Engineer: The target is a WapI family immunity protein from Bacillota.

Target sequence: MNETIILDTEDKKLSIEYLYNEEEYHTMTFKVESKGFKGKSNFCISKDDLLEILEKIESIITELRGSIEIRDRDSDANICVTLGSLGQLVVHGQIGGSYEDHFLKFKFDSDQTILNKFRDFFKRELF

Starting antibody Fv: VH: QVQLQESGPGLVKPSETLSLTCTVSGFSIRNAYIHWVRQAPGKGLEWLGVIYDDGLTRYNTPFTSRLTISVDTSKNQFSLKLSSVTAADTAVYYCARGMLRWPLHWGQGTLVTVSS VL: EIVLTQSPDFQSVTPKEKVTITCRASQSVSTFLHWYQQKPDQSPKLLIKHANQLESGIPSRFSGSGSGTDFTLTINSLEAEDAATYYCQQSRDLPATFGQGTKLEIK

This is the structural model for those sequences.
Amino acid sequence: MNETIILDTEDKKLSIEYLYNEEEYHTMTFKVESKGFKGKSNFCISKDDLLEILEKIESIITELRGSIEIRDRDSDANICVTLGSLGQLVVHGQIGGSYEDHFLKFKFDSDQTILNKFRDFFKRELF
Amino acid sequence: QVQLQESGPGLVKPSETLSLTCTVSGFSIRNAYIHWVRQAPGKGLEWLGVIYDDGLTRYNTPFTSRLTISVDTSKNQFSLKLSSVTAADTAVYYCARGMLRWPLHWGQGTLVTVSS
Amino acid sequence: EIVLTQSPDFQSVTPKEKVTITCRASQSVSTFLHWYQQKPDQSPKLLIKHANQLESGIPSRFSGSGSGTDFTLTINSLEAEDAATYYCQQSRDLPATFGQGTKLEIK
Repeated sequence: MNETIILDTEDKKLSIEYLYNEEEYHTMTFKVESKGFKGKSNFCISKDDLLEILEKIESIITELRGSIEIRDRDSDANICVTLGSLGQLVVHGQIGGSYEDHFLKFKFDSDQTILNKFRDFFKRELF
Repeated sequence: QVQLQESGPGLVKPSETLSLTCTVSGFSIRNAYIHWVRQAPGKGLEWLGVIYDDGLTRYNTPFTSRLTISVDTSKNQFSLKLSSVTAADTAVYYCARGMLRWPLHWGQGTLVTVSS
Repeated sequence: EIVLTQSPDFQSVTPKEKVTITCRASQSVSTFLHWYQQKPDQSPKLLIKHANQLESGIPSRFSGSGSGTDFTLTINSLEAEDAATYYCQQSRDLPATFGQGTKLEIK
């Protein structure tokens, strides 16, 4: 099973399905549901970007504040996760490129446990 | 304060198994990546392997058949075993806490001499 | 495996001088290059992470630069306590690899 559930609540869902690694580029599908809107799109992410994202996640977990951005190399699709100094966590971004006929901009609150889920996912793929 | 301390016998006979323990404190094993690195006398640093917080390991290629790295979470201890040792395995052995692919905080190291 | 080659192997230097040590990678490591200091009979100590980020508690006379394949560690105004062996290390690929080391001695 390749799908990893990052968040699954009544009104908010975020999951990642790893697809493949080709020439140091990792392709994975991000799926988001927020307030009845659903979207999925493939993200192509370089090994260097994944390494940087993982190290930032680990730093945020330690410092209890900071942000990461997960960007598709082939479009302007992105996911930003921000942990504020008061412990509030915000996930926002865009599924699909803005030049496509359809894309989803989303924003929702969560808690810092999803950072461990992201860390564990990226750690395994870079292992 | 992050602390790592290597321990084990200082002398090991050829063909036997070198066995070392790294005792850690000041951080959670849940968030630990422990690297093992060695340094032959007067020589440079050689990375041996890493164990991740979920128990997964990676070994440097020359050591895949002889090296075992493990963790005992109940004791906050990491272990290294290197089988079939020769004089070429004489070195100071370090454990270190680090990031996924590189060490940050090093232990003091322990010298292991392989000799009859 | 990514090979790191340091230059020089050895340098005898006068206090207060500027010292430059280079590290060349056999293939690009982007900015995943770190510098360690090792004094005699001590374990390595992290100086610079990610090519140019000074580690907390390290004197500001140490700096790093570079990306890709060519990296430099600089000590501005050398002090006697800086006599040590310096290693670069790359974290882009496993296995992690170290340069062969550069030994600095005080004249």

Analyst: All structures and outcomes here are model predictions, not experimental measurements.

Engineer: Numbering each chain sequentially, does heavy Tyr33Pro + light Arg92Lys outperform the starting design in predicted binding?

Analyst: No, it underperforms badly. Originally, heavy Tyr33 hydrogen-bonds to target Glu58, and light Arg92 forms salt bridges with target Glu24 and Asp48. The mutant has no reliable pose, and neither substitution can be blamed alone.

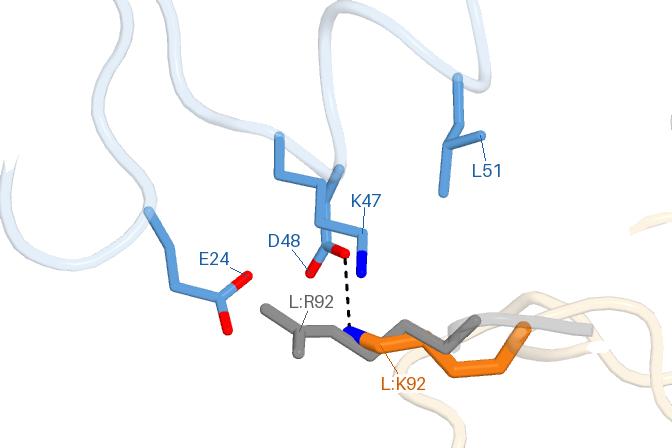
Light Arg92Lys near target Glu24 and Asp48, with the old side chain gray, the new one orange and target residues blue. Throughout, dashed lines are the polar contacts of just the one model drawn; the description keeps to bonds found in a majority of the models.

Engineer: Does light Arg92Glu + Asp93Arg reduce predicted binding?

Analyst: Yes, sharply. Light Arg92 pairs with target Glu24 and Asp48, and light Asp93 with target Lys47. Reversing both charges plausibly turns those attractions into repulsions, though the mutant's placement is uncertain.

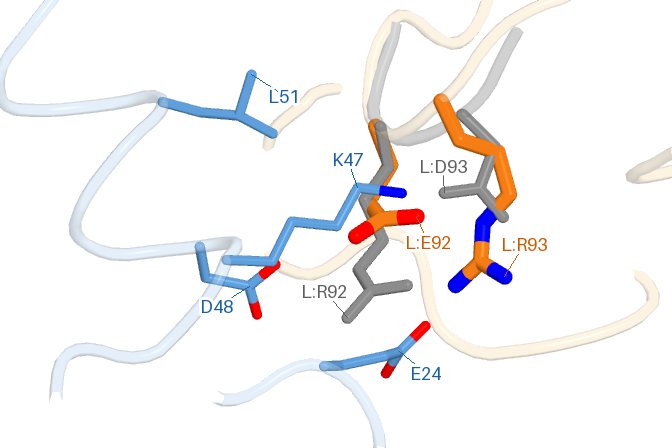
Light Arg92Glu + Asp93Arg laid onto the earlier pose, near target Glu24, Lys47 and Asp48.

Engineer: Is heavy Asp54Gln predicted to be harmful or helpful?

Analyst: Harmful, apparently. This CDR-H2 aspartate forms a salt bridge with target Lys123, while neutral glutamine finds no lasting partner. Heavy Asp53 also loses its bridge to target Arg119, suggesting that the charge helps hold the loop against this basic patch.

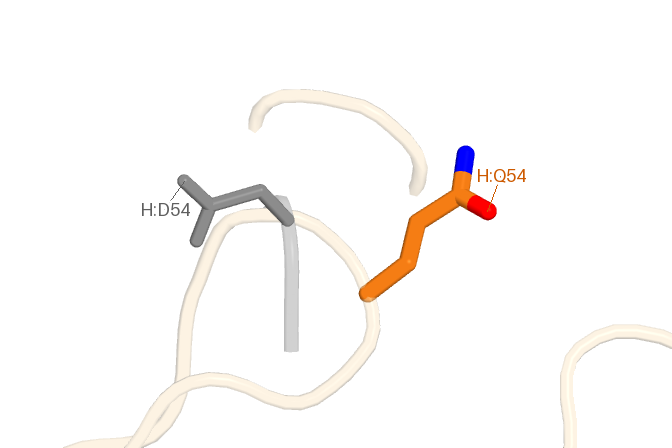
Heavy Asp54Gln, with the old binder laid onto the new pose and no target residue close enough to draw.

Engineer: Would heavy Arg101Tyr + Trp102Tyr be expected to bind better or worse than the starting design?

Analyst: Better, and it becomes the working design. In CDR-H3, Tyr101 keeps arginine's packing against target Leu51, giving up a backbone hydrogen bond to target Leu126 but removing a positive charge near target Lys47. Heavy Tyr102 retains the hydrogen bond to target Glu55 and adds packing there, as does light His50. Less repulsion and a closer fit may both contribute.

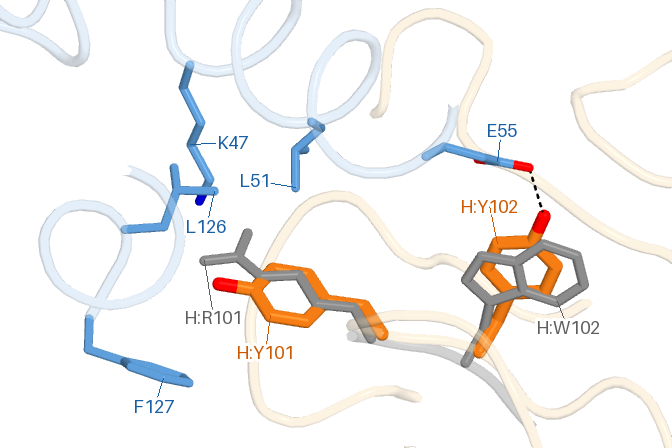
Heavy Arg101Tyr + Trp102Tyr beside target Lys47, Leu51, Glu55 and Leu126.

Engineer: Does heavy Asp54Arg + light Arg92Lys outperform the working design in predicted binding?

Analyst: No, it falls far short and cannot be placed with confidence. Heavy Arg54 would put a positive charge where aspartate pairs with target Lys123. Light Lys92 keeps its charge but may not span target Glu24 and Asp48 as arginine's broad tip does.

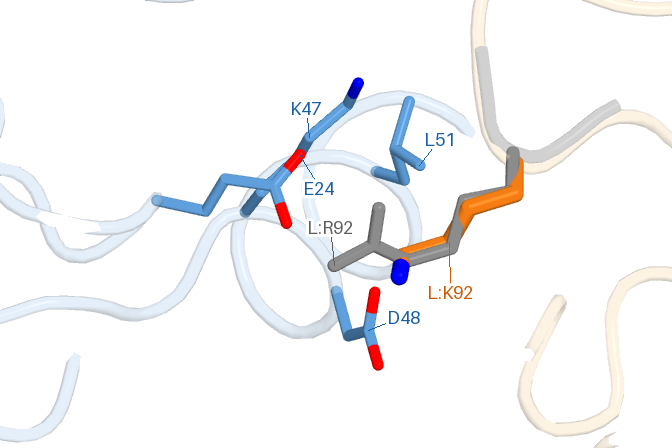
Light Arg92Lys laid onto the earlier pose, beside target Glu24, Lys47 and Asp48.

Engineer: Does heavy Tyr33Ala + light Ser30His reduce modelled binding?

Analyst: Yes, greatly, and the new contacts are uncertain. Alanine cannot reproduce heavy Tyr33's hydrogen bond and packing with target Glu58. Light Ser30 only grazes target Asp48, but a larger histidine there could also matter.

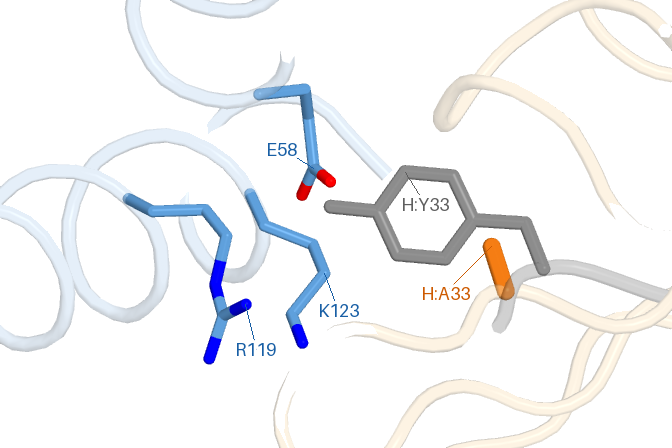
Heavy Tyr33Ala near target Glu58, Arg119 and Lys123.

Engineer: Is heavy Arg58Phe + light Phe32Lys harmful or helpful in the predictions?

Analyst: Very harmful, apparently. Heavy Arg58 rests against target Phe127, which phenylalanine hardly reaches. In CDR-L1, Phe32 covers target Asp48, Leu51 and Glu52, whereas lysine keeps only the leucine contact and forms no salt bridge. Lost packing at either site could explain the drop.

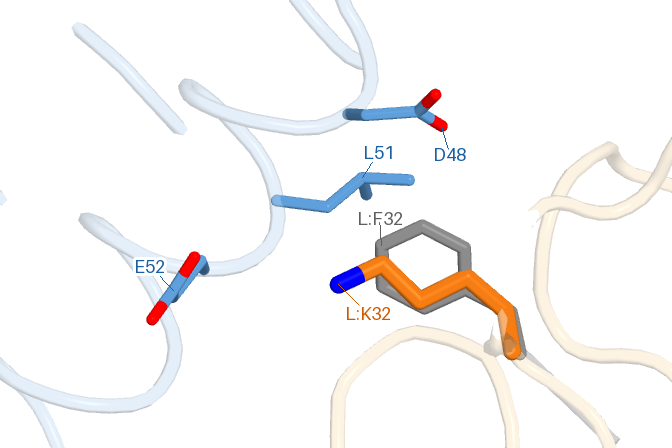
Light Phe32Lys beside target Asp48, Leu51 and Glu52.

Engineer: Would light Phe32Tyr + Arg92Lys bind better or worse than the working design?

Analyst: Far worse by prediction, with no dependable pose. Both original residues touch target Asp48, so the added hydroxyl, the shorter basic side chain or both may disturb that region.

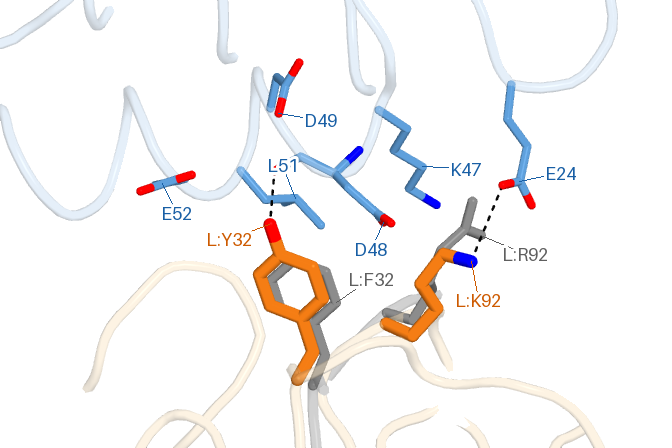
Light Phe32Tyr + Arg92Lys near target Glu24, Asp48, Leu51 and Glu52.

Engineer: Does heavy Leu100Ile outperform the working design in computed binding?

Analyst: Yes, it does, and it carries forward. Leucine at this CDR-H3 position packs against target Lys123, while isoleucine also reaches target Leu54, Leu126 and Phe127. The two are the same size, so branching nearer the backbone seems to fit this hydrophobic patch better.

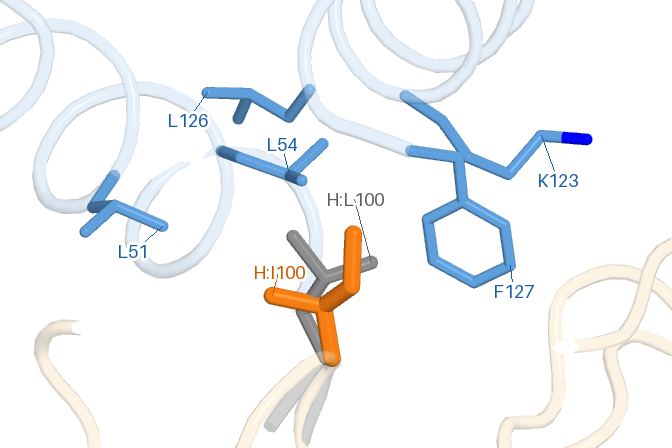
Heavy Leu100Ile among target Leu54, Lys123, Leu126 and Phe127.

Engineer: Does heavy Tyr33Trp reduce predicted binding?

Analyst: Yes, severely. Tryptophan preserves this CDR-H1 position's current packing against target Lys123 and Phe127 but loses both the hydrogen bond and the packing with target Glu58. An aromatic ring alone seems insufficient, which points to tyrosine's hydroxyl and shape.

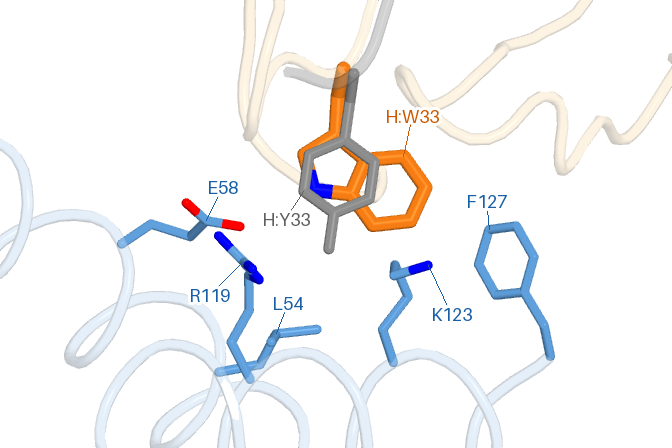
Heavy Tyr33Trp beside target Glu58, Lys123 and Phe127.

Engineer: Is heavy Tyr52Asp + Arg58Lys expected to be harmful or helpful?

Analyst: Helpful, apparently, and both join the working design. Heavy Tyr52 lies against target Arg119 and Lys123; aspartate makes a salt bridge with that lysine and touches target Phe127. Heavy Lys58 still packs against Phe127 but lacks arginine's hydrogen bond to its backbone. The new charge pair may drive the gain, though neither substitution appears alone.

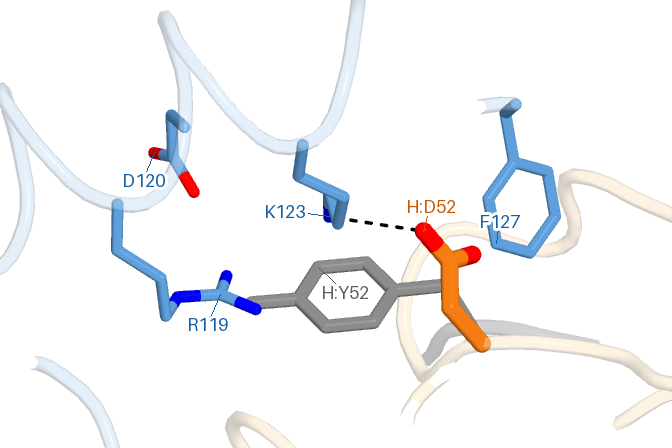
Heavy Tyr52Asp near target Arg119, Lys123 and Phe127.

Engineer: Would heavy Tyr33His be expected to bind better or worse than the working design?

Analyst: Worse. Histidine hydrogen-bonds to target Lys123 but gives up tyrosine's packing and its bond to target Glu58, while heavy Asp54 loses its salt bridge. As with tryptophan, losing the glutamate contact is a likely cost.

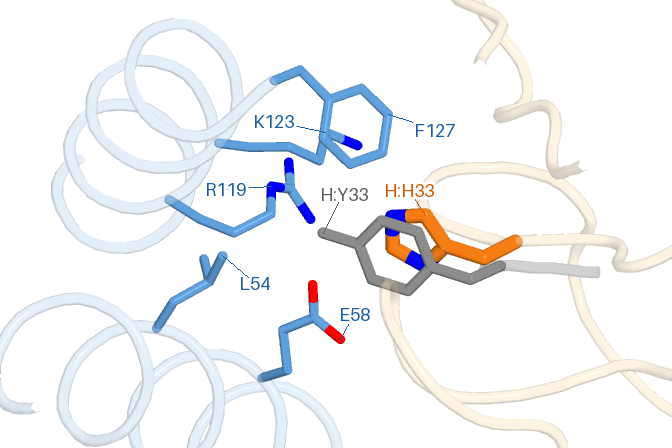
Heavy Tyr33His near target Glu58, Lys123 and Phe127.

Engineer: Does heavy Asp52Glu + Tyr101Met outperform the working design in modelled binding?

Analyst: No, it underperforms. Glutamate keeps the bridge to target Lys123 but loses contact with target Phe127. Methionine touches that phenylalanine, abandoning tyrosine's current packing against target Lys47 and Leu51 and its hydrogen bond to the backbone of target Leu126. Either change could be responsible.

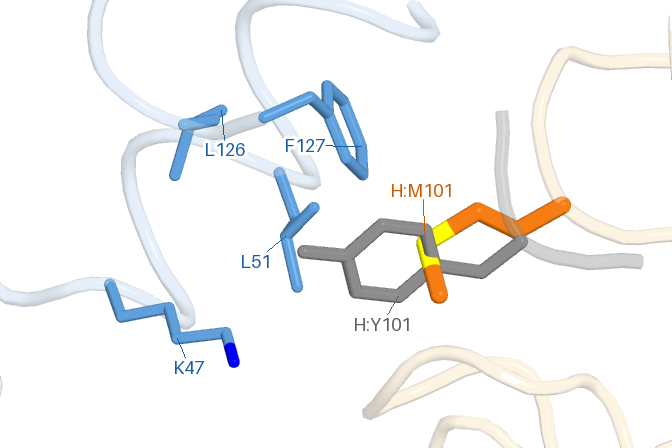
Heavy Tyr101Met among target Lys47, Leu51, Leu126 and Phe127.

Engineer: Does heavy Asn31Leu reduce predicted binding?

Analyst: No, it holds about level, and the working design keeps asparagine. Leucine at this CDR-H1 position still lies against target Arg119, trading a hydrogen bond there for packing with target Ile61. The two seem roughly to cancel.

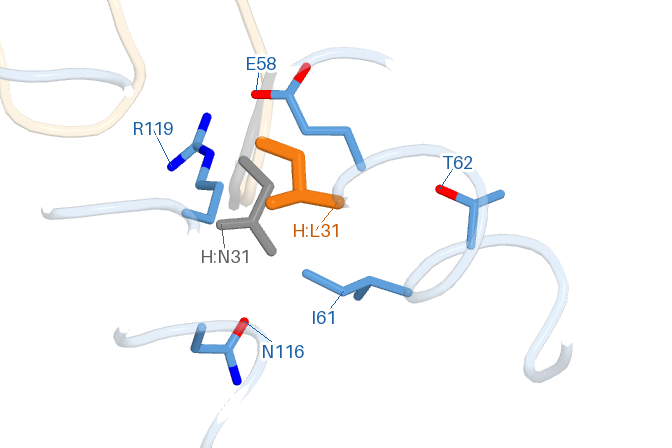
Heavy Asn31Leu beside target Ile61 and Arg119.

Engineer: Is heavy Tyr33Ala + light Phe32Tyr predicted to be harmful or helpful?

Analyst: Strongly harmful, apparently. Alanine loses heavy Tyr33's contacts with target Glu58, Lys123 and Phe127. Light Tyr32 adds a hydrogen bond to the backbone of target Asp48 but no longer touches target Glu52. The other mutants at heavy position 33 make alanine a suspect without clearing the light substitution.

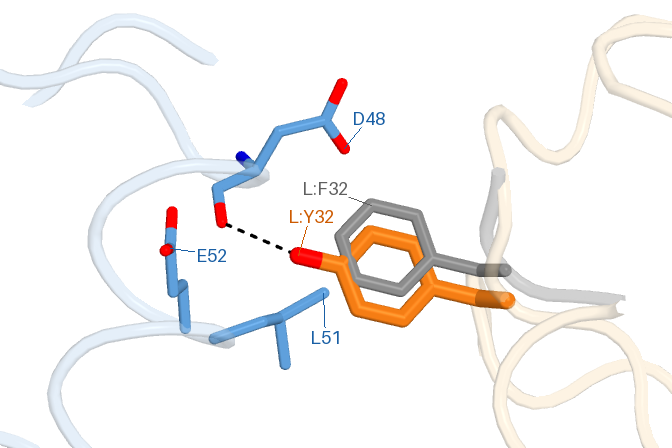
Light Phe32Tyr beside target Asp48, Leu51 and Glu52.

Engineer: Would heavy Asn31Tyr + Ile100Phe bind better or worse than the working design?

Analyst: Worse, the prediction says. Heavy Tyr31 stays in contact with target Arg119 and adds a hydrogen bond to target Asn116. Heavy Phe100 retains target Leu126 and Phe127 but misses Leu54. The ring may fit less well than isoleucine, though the two substitutions cannot be separated.

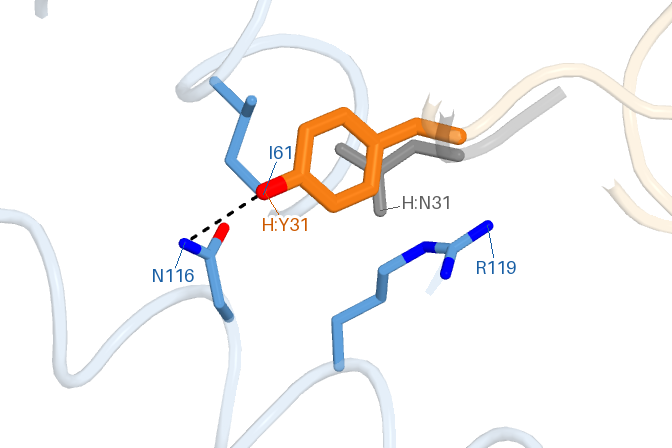
Heavy Asn31Tyr near target Ile61, Asn116 and Arg119.

Engineer: Does light His50Tyr + Arg92Tyr outperform the working design in predicted binding?

Analyst: No, it underperforms by a wide margin. In CDR-L2, Tyr50 reproduces histidine's hydrogen bond and packing with target Glu55. In CDR-L3, Tyr92 touches target Lys47 but forfeits the salt bridges to target Glu24 and Asp48. That loss is a plausible cause, although some heavy-chain packing disappears too.

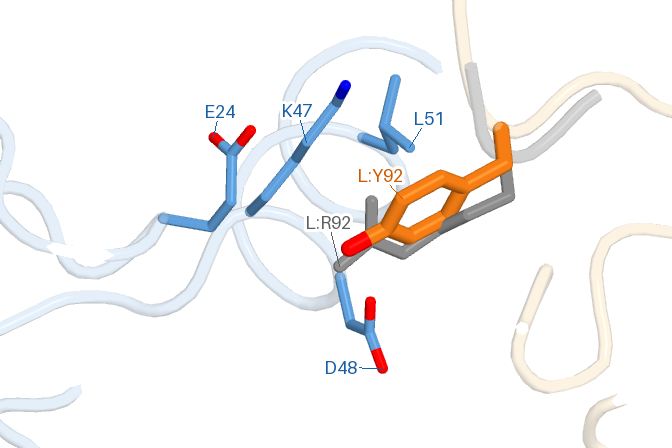
Light Arg92Tyr beside target Glu24, Lys47 and Asp48.

Engineer: Which design comes out best overall?

Analyst: The one carrying heavy Tyr52Asp + Arg58Lys + Leu100Ile + Arg101Tyr + Trp102Tyr, with the light chain unchanged. It is predicted to bind far better than the start, and its interface is confidently modelled.

Final sequence: VH: QVQLQESGPGLVKPSETLSLTCTVSGFSIRNAYIHWVRQAPGKGLEWLGVIDDDGLTKYNTPFTSRLTISVDTSKNQFSLKLSSVTAADTAVYYCARGMIYYPLHWGQGTLVTVSS VL: EIVLTQSPDFQSVTPKEKVTITCRASQSVSTFLHWYQQKPDQSPKLLIKHANQLESGIPSRFSGSGSGTDFTLTINSLEAEDAATYYCQQSRDLPATFGQGTKLEIK

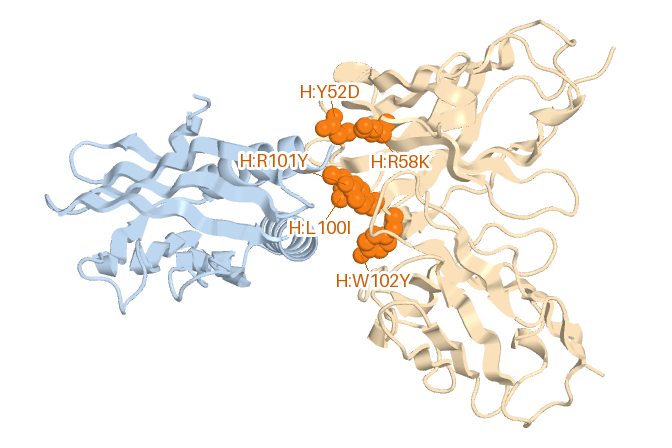
The whole final complex, with the target pale blue, the binder pale orange and side chains that differ from the start as orange spheres.

Engineer: What does this target want from a binder?

Analyst: The predictions favor tyrosine at heavy 33 to reach target Glu58, isoleucine at heavy 100 against target Leu54, Leu126 and Phe127, and aspartate at heavy 54 facing target Lys123. Single substitutions support each of these.

Paired substitutions suggest another aspartate at heavy 52, alongside lysine at heavy 58, and tyrosines at heavy 101 and 102 against target Leu51 and Glu55. They also favor keeping light Phe32 over target Leu51 and light Arg92 between target Glu24 and Asp48. Heavy 31 accepts either asparagine or leucine.

The predictions argue against replacing heavy Tyr33, even with tryptophan or histidine, and against neutralizing or reversing the salt-bridging charges. Even lysine at light 92 deserves caution: every mutant carrying it fares far worse, though always with a second substitution.